Side-chain substitutions in a minibinder against a DUF503 protein

The target is a bacterial DUF503 domain-containing protein.

Target sequence: MASTVAVGVARVVLHLPESGSLKSKRQVISGLLRRVRAEFQVAAAEVGERDRWQLAELAIACVSADGRHADEVLAAALAYIETHSAGARITDVSTELVRL

Starting binder sequence: MASIEHEVPELRVVVELSRESEETVVIKVFIYFYDEPDPDIPREYTGRISREDAEGDTFTVLMDGNKIVVYMASDNTAEVYYNGEKISTLTLDQ

The predicted pose of the binder on its target:
Amino acid sequence: MASTVAVGVARVVLHLPESGSLKSKRQVISGLLRRVRAEFQVAAAEVGERDRWQLAELAIACVSADGRHADEVLAAALAYIETHSAGARITDVSTELVRL
Amino acid sequence: MASIEHEVPELRVVVELSRESEETVVIKVFIYFYDEPDPDIPREYTGRISREDAEGDTFTVLMDGNKIVVYMASDNTAEVYYNGEKISTLTLDQ
């Protein structure tokens, strides 16, 4: 029986149309990442677009023994981001599910 | 590549299934909202599934009260669900 380790990773691009500064963006993104980590028990980080006021690129990772569970956790986290981002909108999501 | 389009009064969903390599299946989900300023630009979700386990893997999109689940029933076959209702079976013929 092969080991069952699944890793799900999502890369997410957010558009923040109401952000008027990098400081304002960083506050929104920092708070969002903290809540995502806590709510879903996932790894999460800003990974791109740090110098753009109205864009952010985030990464979220989930490890599980069950690929369907990892998929469901990522989907729930992405849905949370969509509704809790202070008017931000997801414009692109790229996900990969890998078994080890 | 195989695909399905599903439409309800406020949106349409397009799901595409393709194979990127011997080991990787790519699922794309496009959601076109009719009441947005540019309804021809979809929300796009891409999922890649490495196929070490031949069945049981899913790609799930939760978006604005809509749930799309693509369930890999075999190496070449996926069942597509919209809000819990099966709307298609997609089969890769190649």

Every structure and every effect on binding described here is a computational prediction, not a measurement.

1. Q: What does E44R do in the binder's fourth strand? A: It brings a large predicted gain and joins the parent sequence. Glu44 pairs its backbone with target Val93 but holds a negative charge near target Asp92. Arg44 keeps that pairing, extends it to target Thr91 and forms a salt bridge with Asp92. Relief of charge repulsion is probably part of the benefit.

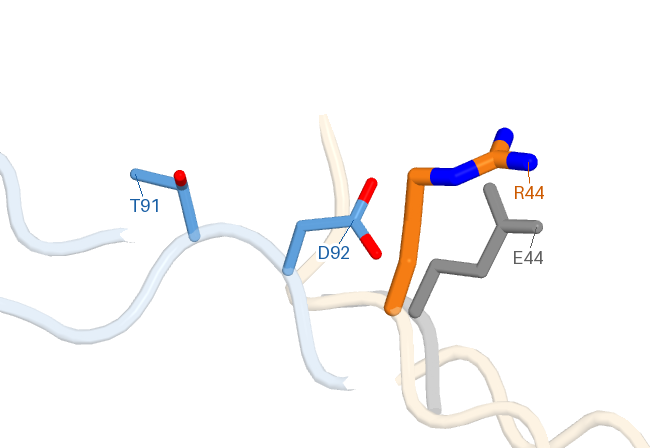
E44R beside target Thr91 and Asp92, with the old side chain in gray, the new one in orange and target residues in blue. In every panel, a dashed line is a polar contact in that particular model; the description keeps to bonds found in a majority of the models.

2. Q: How does P42S, in a binder loop, fare? A: It ranks lower and is dropped. Proline and serine both only graze target Thr91, so the contacts do not explain the loss. Proline's rigidity may help shape the approach to the fourth strand.

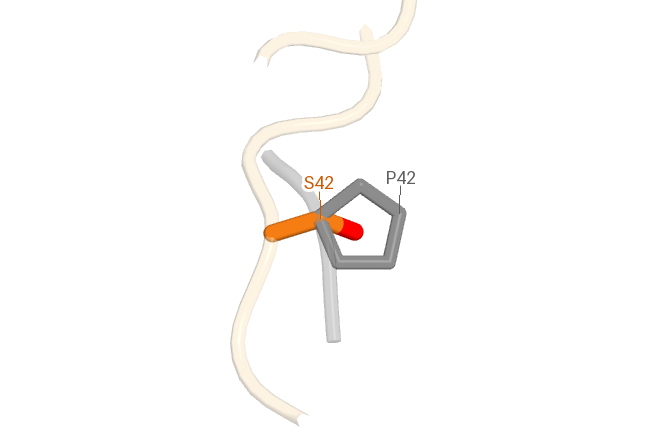
P42S, with no target residue near enough to be drawn.

3. Q: What happens with R44F in the fourth strand? A: The predicted loss is large, and Arg44 stays. Phe44 retains the backbone pairing with target Val93 but gives up both the pairing with Thr91 and the salt bridge to Asp92. An aromatic ring seems a poor fit beside this acidic residue.

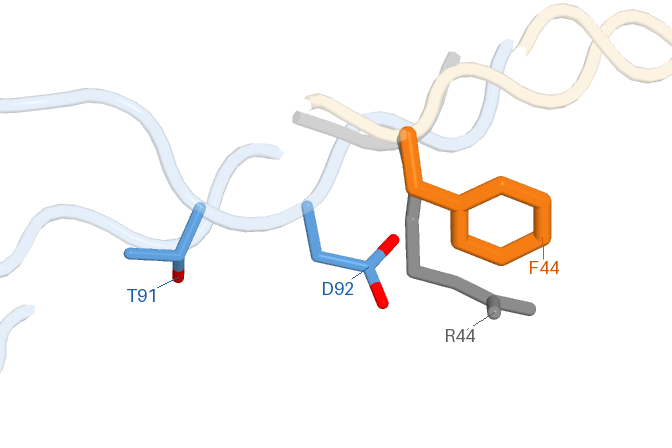
R44F next to target Thr91 and Asp92.

4. Q: What about R48K in the fourth strand together with F59Q in the fifth? A: The pair is predicted to impair binding and is not kept. Lys48 preserves the backbone pairing with target Thr95 but loses arginine's contacts with target Ser94, Glu96 and Leu97. Gln59 hydrogen-bonds to Thr95, where phenylalanine offers nonpolar contact. Either substitution could be responsible.

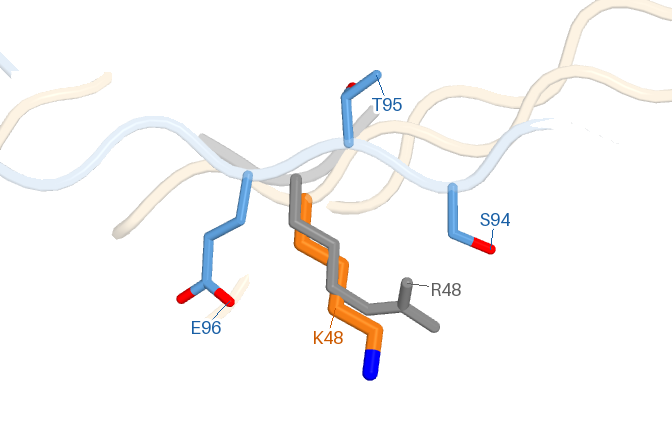
R48K with target Ser94, Thr95 and Glu96.

5. Q: Where does the loop substitution D53L rank? A: Far lower, so the parent sequence stands. Asp53 rests against target Arg99, whereas the leucine variant cannot be placed reliably on the target. A hydrophobic side chain may suit this loop or its charged neighbour poorly, but there are no dependable new contacts to judge from.

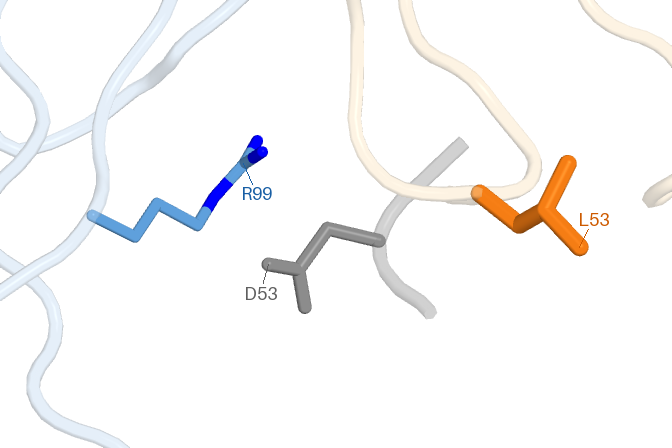
D53L near target Arg99, with the variant laid onto the parent's pose.

6. Q: Does T24R, in the third strand, make a difference? A: The ranking is essentially unchanged, and Thr24 stays. Threonine has no consistent contact with the target, while arginine reaches target Glu96 to form a salt bridge. An extra ion pair does not guarantee a gain, perhaps because immobilising a long side chain has its own cost.

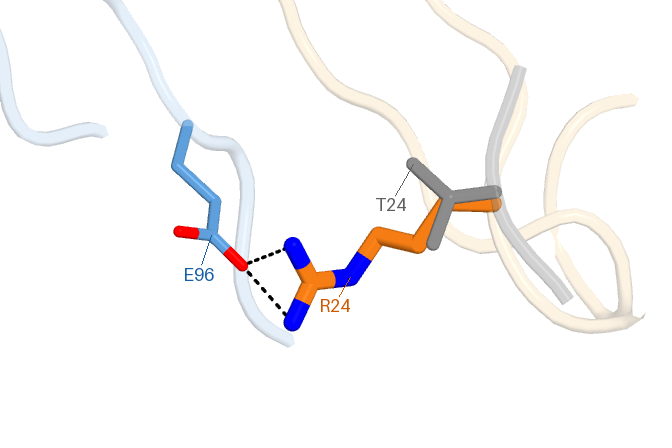
T24R and target Glu96.

7. Q: What comes of Y45F in the fourth strand? A: It is predicted to improve binding and is carried forward. Both rings lie against target Val93, so no new contact accounts for the result. Phenylalanine lacks only tyrosine's hydroxyl, which suggests that this nonpolar spot prefers a ring without a polar tip.

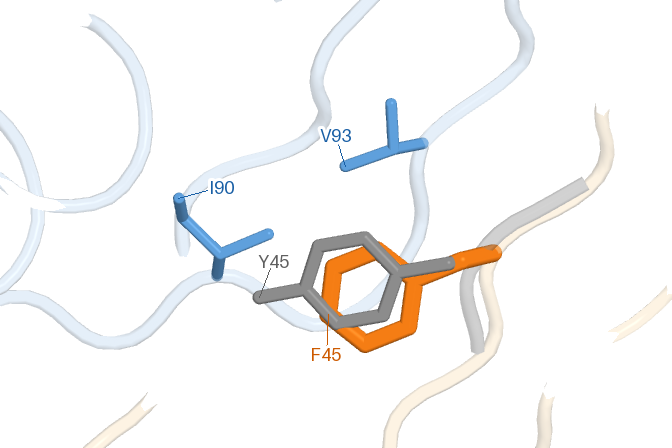
Y45F beside target Ile90 and Val93.

8. Q: How do R44H and F59K, in the fourth and fifth strands, perform together? A: They produce a large predicted loss and are discarded. His44 maintains the backbone pairing but loses the salt bridge to target Asp92, and Lys59 replaces ring contact with a hydrogen bond to target Thr95. Binder Thr46 gains a hydrogen bond to Thr95, while binder Arg43 loses one to target Ile90. The two substitutions' effects cannot be separated.

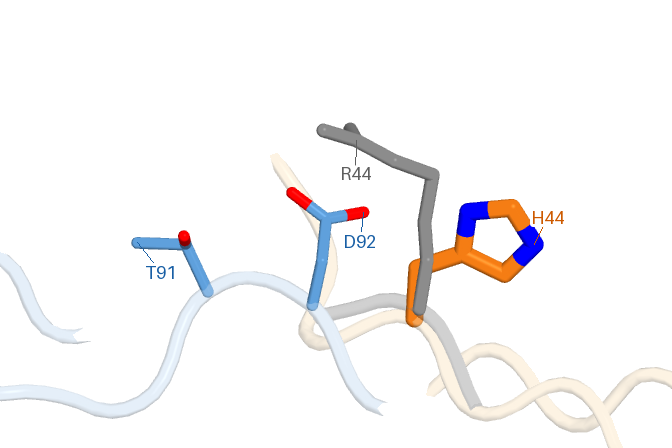
R44H with target Thr91 and Asp92.

9. Q: What if two binder aspartates become amides, through D53N and D57N? A: Predicted binding holds level, and neither is kept. In the loop, Asn53 still leans on target Arg99. In the fifth strand, Asn57 stays against target Leu97 and exchanges the Arg99 salt bridge for a hydrogen bond to the backbone of target Arg68. Binder Ile49 also meets Leu97, so gains and losses may cancel.

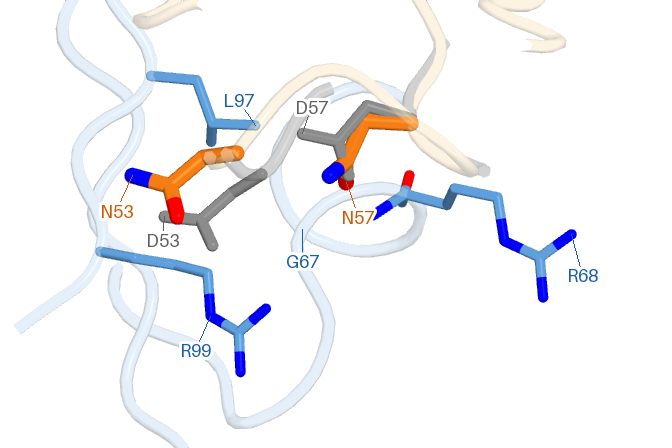
D57N and D53N among target Gly67, Arg68, Leu97 and Arg99.

10. Q: What is the effect of F45I in the fourth strand? A: The variant ranks far lower, and Phe45 remains. Isoleucine still touches target Val93, but binder Met63 loses contact with target Glu82. Hydrophobicity alone appears insufficient here, and the smaller, branched side chain may not fill the space as a ring does.

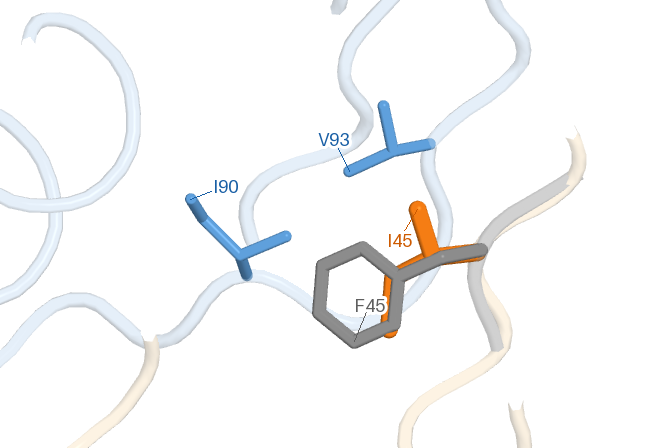
F45I beside target Ile90 and Val93.

11. Q: How does E36K in a loop combine with D57Q in the fifth strand? A: The result is a predicted gain, and both enter the parent sequence. Lys36 gives up glutamate's salt bridge to target Arg89, which binder Asp38 takes over. Gln57 loses the bridge to target Arg99, stays against Leu97 and reaches Gly67, hydrogen-bonding to its backbone. Binder Ile49 now touches target Leu97, and binder Asp53 bonds to the Arg99 backbone. Neither substitution can be credited alone.

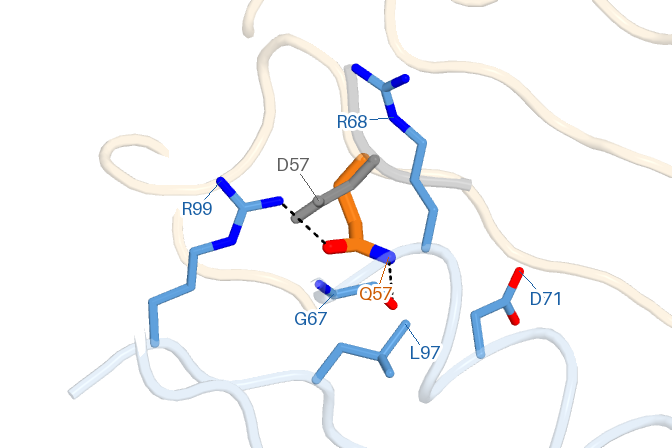
D57Q among target Gly67, Arg68, Asp71, Leu97 and Arg99.

12. Q: What follows from R43M and M63Q, in the fourth and fifth strands? A: The variant ranks about even and is not adopted. Met43 touches target Ile90 but lacks arginine's hydrogen bond there and its salt bridge to Glu82. Gln63 keeps contact with target Glu82 but not Leu78. Target Arg89 also loses its bridge to binder Asp38 and sits near the like charge of binder Lys36. The contacts do not explain why this costs so little.

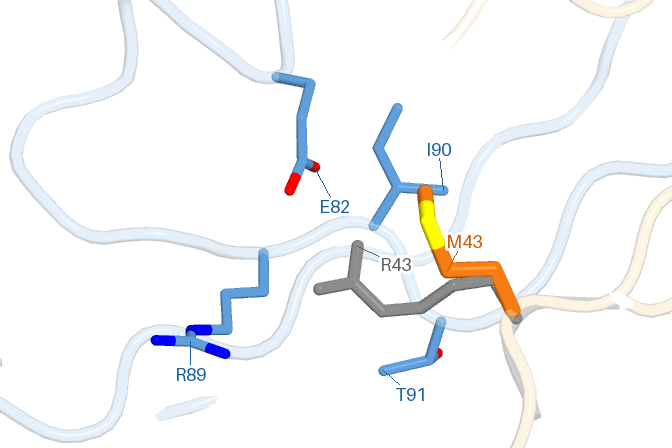
R43M with target Glu82, Arg89, Ile90 and Thr91.

13. Q: Does L11V, in the second strand, matter? A: It is neutral for predicted binding, and Leu11 stays. Neither side chain has a lasting contact with the target. A hydrogen bond from binder Gly56 to target Arg68 disappears without evident cost.

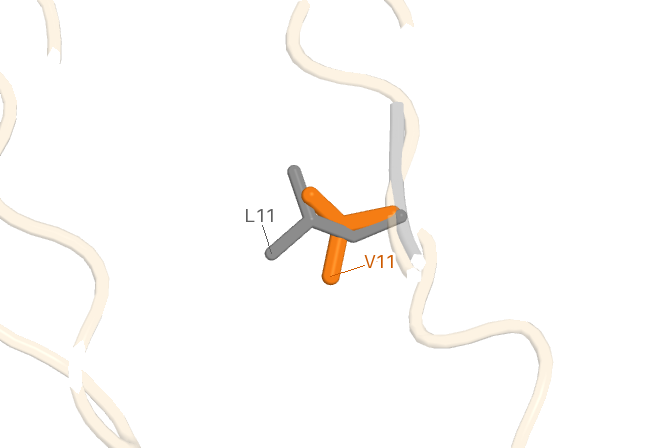
L11V, with no target residue close enough to show.

14. Q: What do R44L and T46S do to the fourth strand? A: They leave the ranking much the same and are not kept. Backbone pairing with target Thr91, Val93 and Thr95 survives. Leu44 loses the salt bridge to target Asp92, while binder Phe45 gains contact with target Ile90. The bridge thus looks dispensable in this setting, and avoiding repulsion while preserving the pairing may matter more.

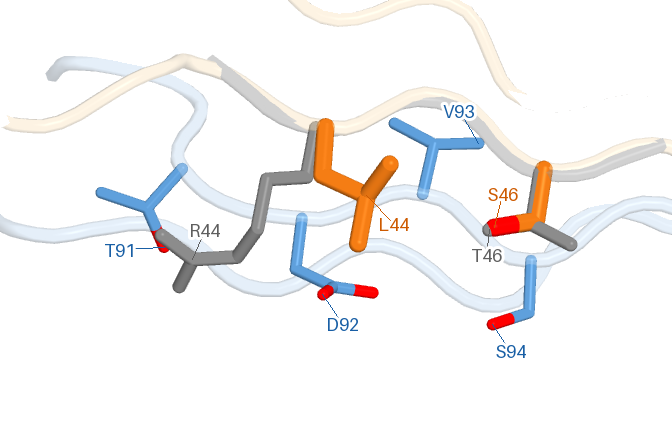
R44L and T46S along target Thr91, Asp92, Val93 and Ser94.

15. Q: How does Q57E, in the fifth strand, compare with the parent sequence? A: It roughly ties, so Gln57 stays. Glutamate still touches target Gly67 and Leu97, moves its hydrogen bond from the backbone of Gly67 to that of Arg68, and restores the Arg99 salt bridge. Binder Asp53 loses its bond to the Arg99 backbone. Charge at position 57 does not seem decisive.

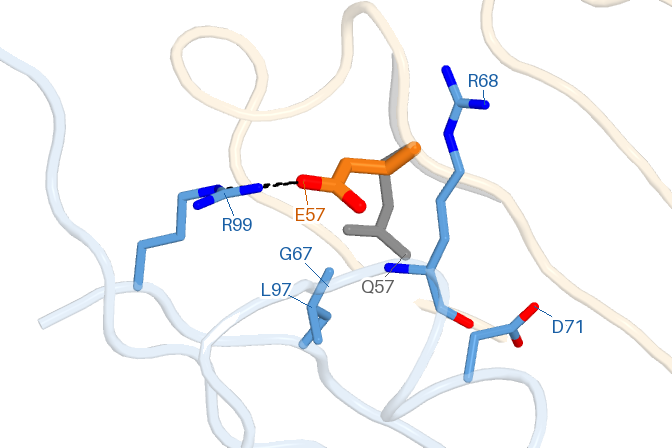
Q57E among target Gly67, Arg68, Asp71, Leu97 and Arg99.

16. Q: What does L62F change in the fifth strand? A: There is no clear predicted gain or loss, and Leu62 is retained. Both side chains sit against Ala79 on the target's helix. The larger ring appears to fit but finds no additional partner.

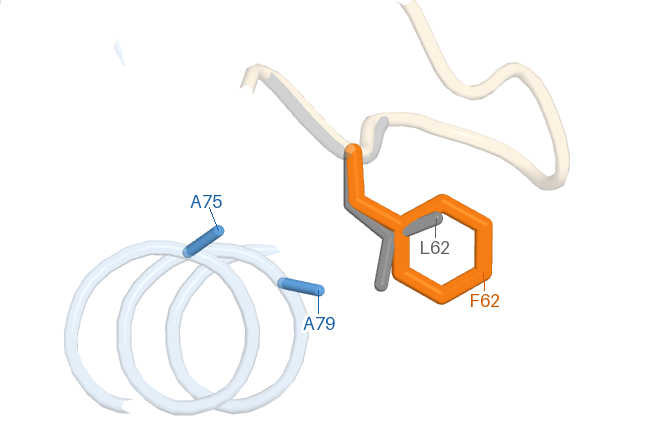
L62F near target Ala75 and Ala79.

17. Q: What happens when G47S adds a side chain to the fourth strand? A: The ranking holds steady, and Gly47 stays. Like glycine, serine only brushes target Thr95. Binder Ile49, Asp53 and Phe59 each lose a contact, with target Leu97, Arg99 and Thr95 respectively, but the outcome does not reflect those losses.

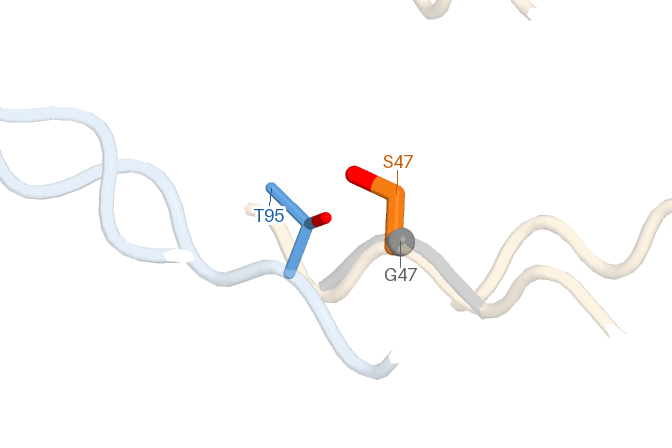
G47S beside target Thr95.

18. Q: How does I49L, further along that strand, turn out? A: Predicted binding is about the same, and the parent sequence stands. Ile49 lies against target Leu97, which Leu49 scarcely reaches, and binder Asp53 again loses its bond to the backbone of target Arg99. Both contacts seem to contribute little.

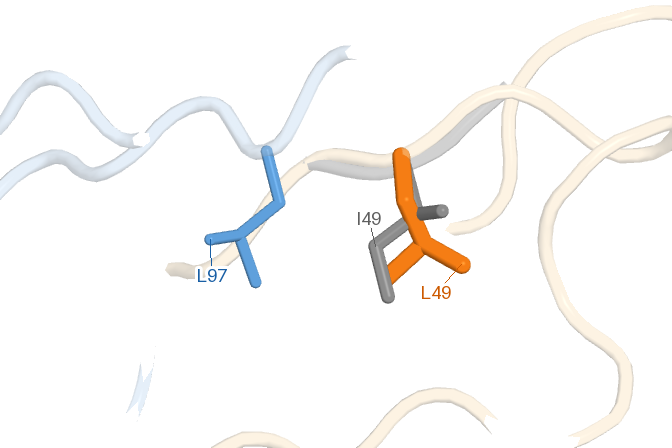
I49L next to target Leu97.

19. Q: What results from R43L in the fourth strand with T60Y in the fifth? A: The pair is predicted to impair binding greatly and is rejected. Leu43 touches target Ile90 and Thr91 but loses the Glu82 salt bridge. Thr60 hydrogen-bonds to target Asp71 and fits against Ala75, whereas Tyr60 bonds to target Arg68 and Glu72 instead. Binder Arg44 also loses its pairing with Thr91. Since variant 12 tolerates losing Arg43, the bulky tyrosine is the likelier cause, though it is not tested alone.

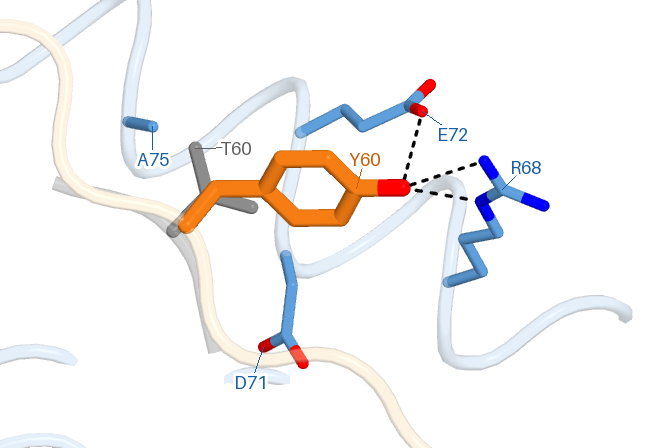
T60Y with target Arg68, Asp71, Glu72 and Ala75.

The best design overall is variant 11, which carries E36K, E44R, Y45F and D57Q. It ranks far higher than the start, and its interface is predicted with confidence.

Final binder sequence: MASIEHEVPELRVVVELSRESEETVVIKVFIYFYDKPDPDIPRRFTGRISREDAEGQTFTVLMDGNKIVVYMASDNTAEVYYNGEKISTLTLDQ

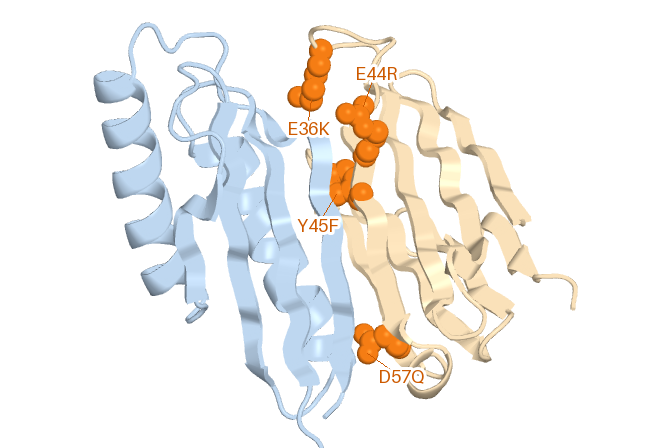
The final complex, with the target in pale blue, the binder in pale orange and the side chains that differ from the start as orange spheres.

The predictions favor a binder that pairs edge to edge with the target's strand, joining the backbone of binder positions 44, 46 and 48 to target Thr91, Val93, Thr95 and Leu97. Position 44, beside target Asp92, does well with arginine and tolerates leucine, at least alongside T46S. Position 45, against target Val93, does best with phenylalanine among the residues tried.

The binder's fifth strand covers the target's helix. In the favored arrangement, binder Thr58 and Thr60 hydrogen-bond to target Asp71, and a hydrophobic residue at 62 meets target Ala79. Glutamine or glutamate at 57 spans target Gly67 and Leu97, while a small polar residue at loop position 53 sits by target Arg99.

The predictions argue against glutamate or phenylalanine at binder position 44, isoleucine at 45, leucine at 53 and serine in place of Pro42. They also favor keeping binder Arg48, Phe59 and Thr60, although that evidence comes only from paired substitutions. Extra salt bridges to target Glu96 or Arg99 bring no predicted gain by themselves.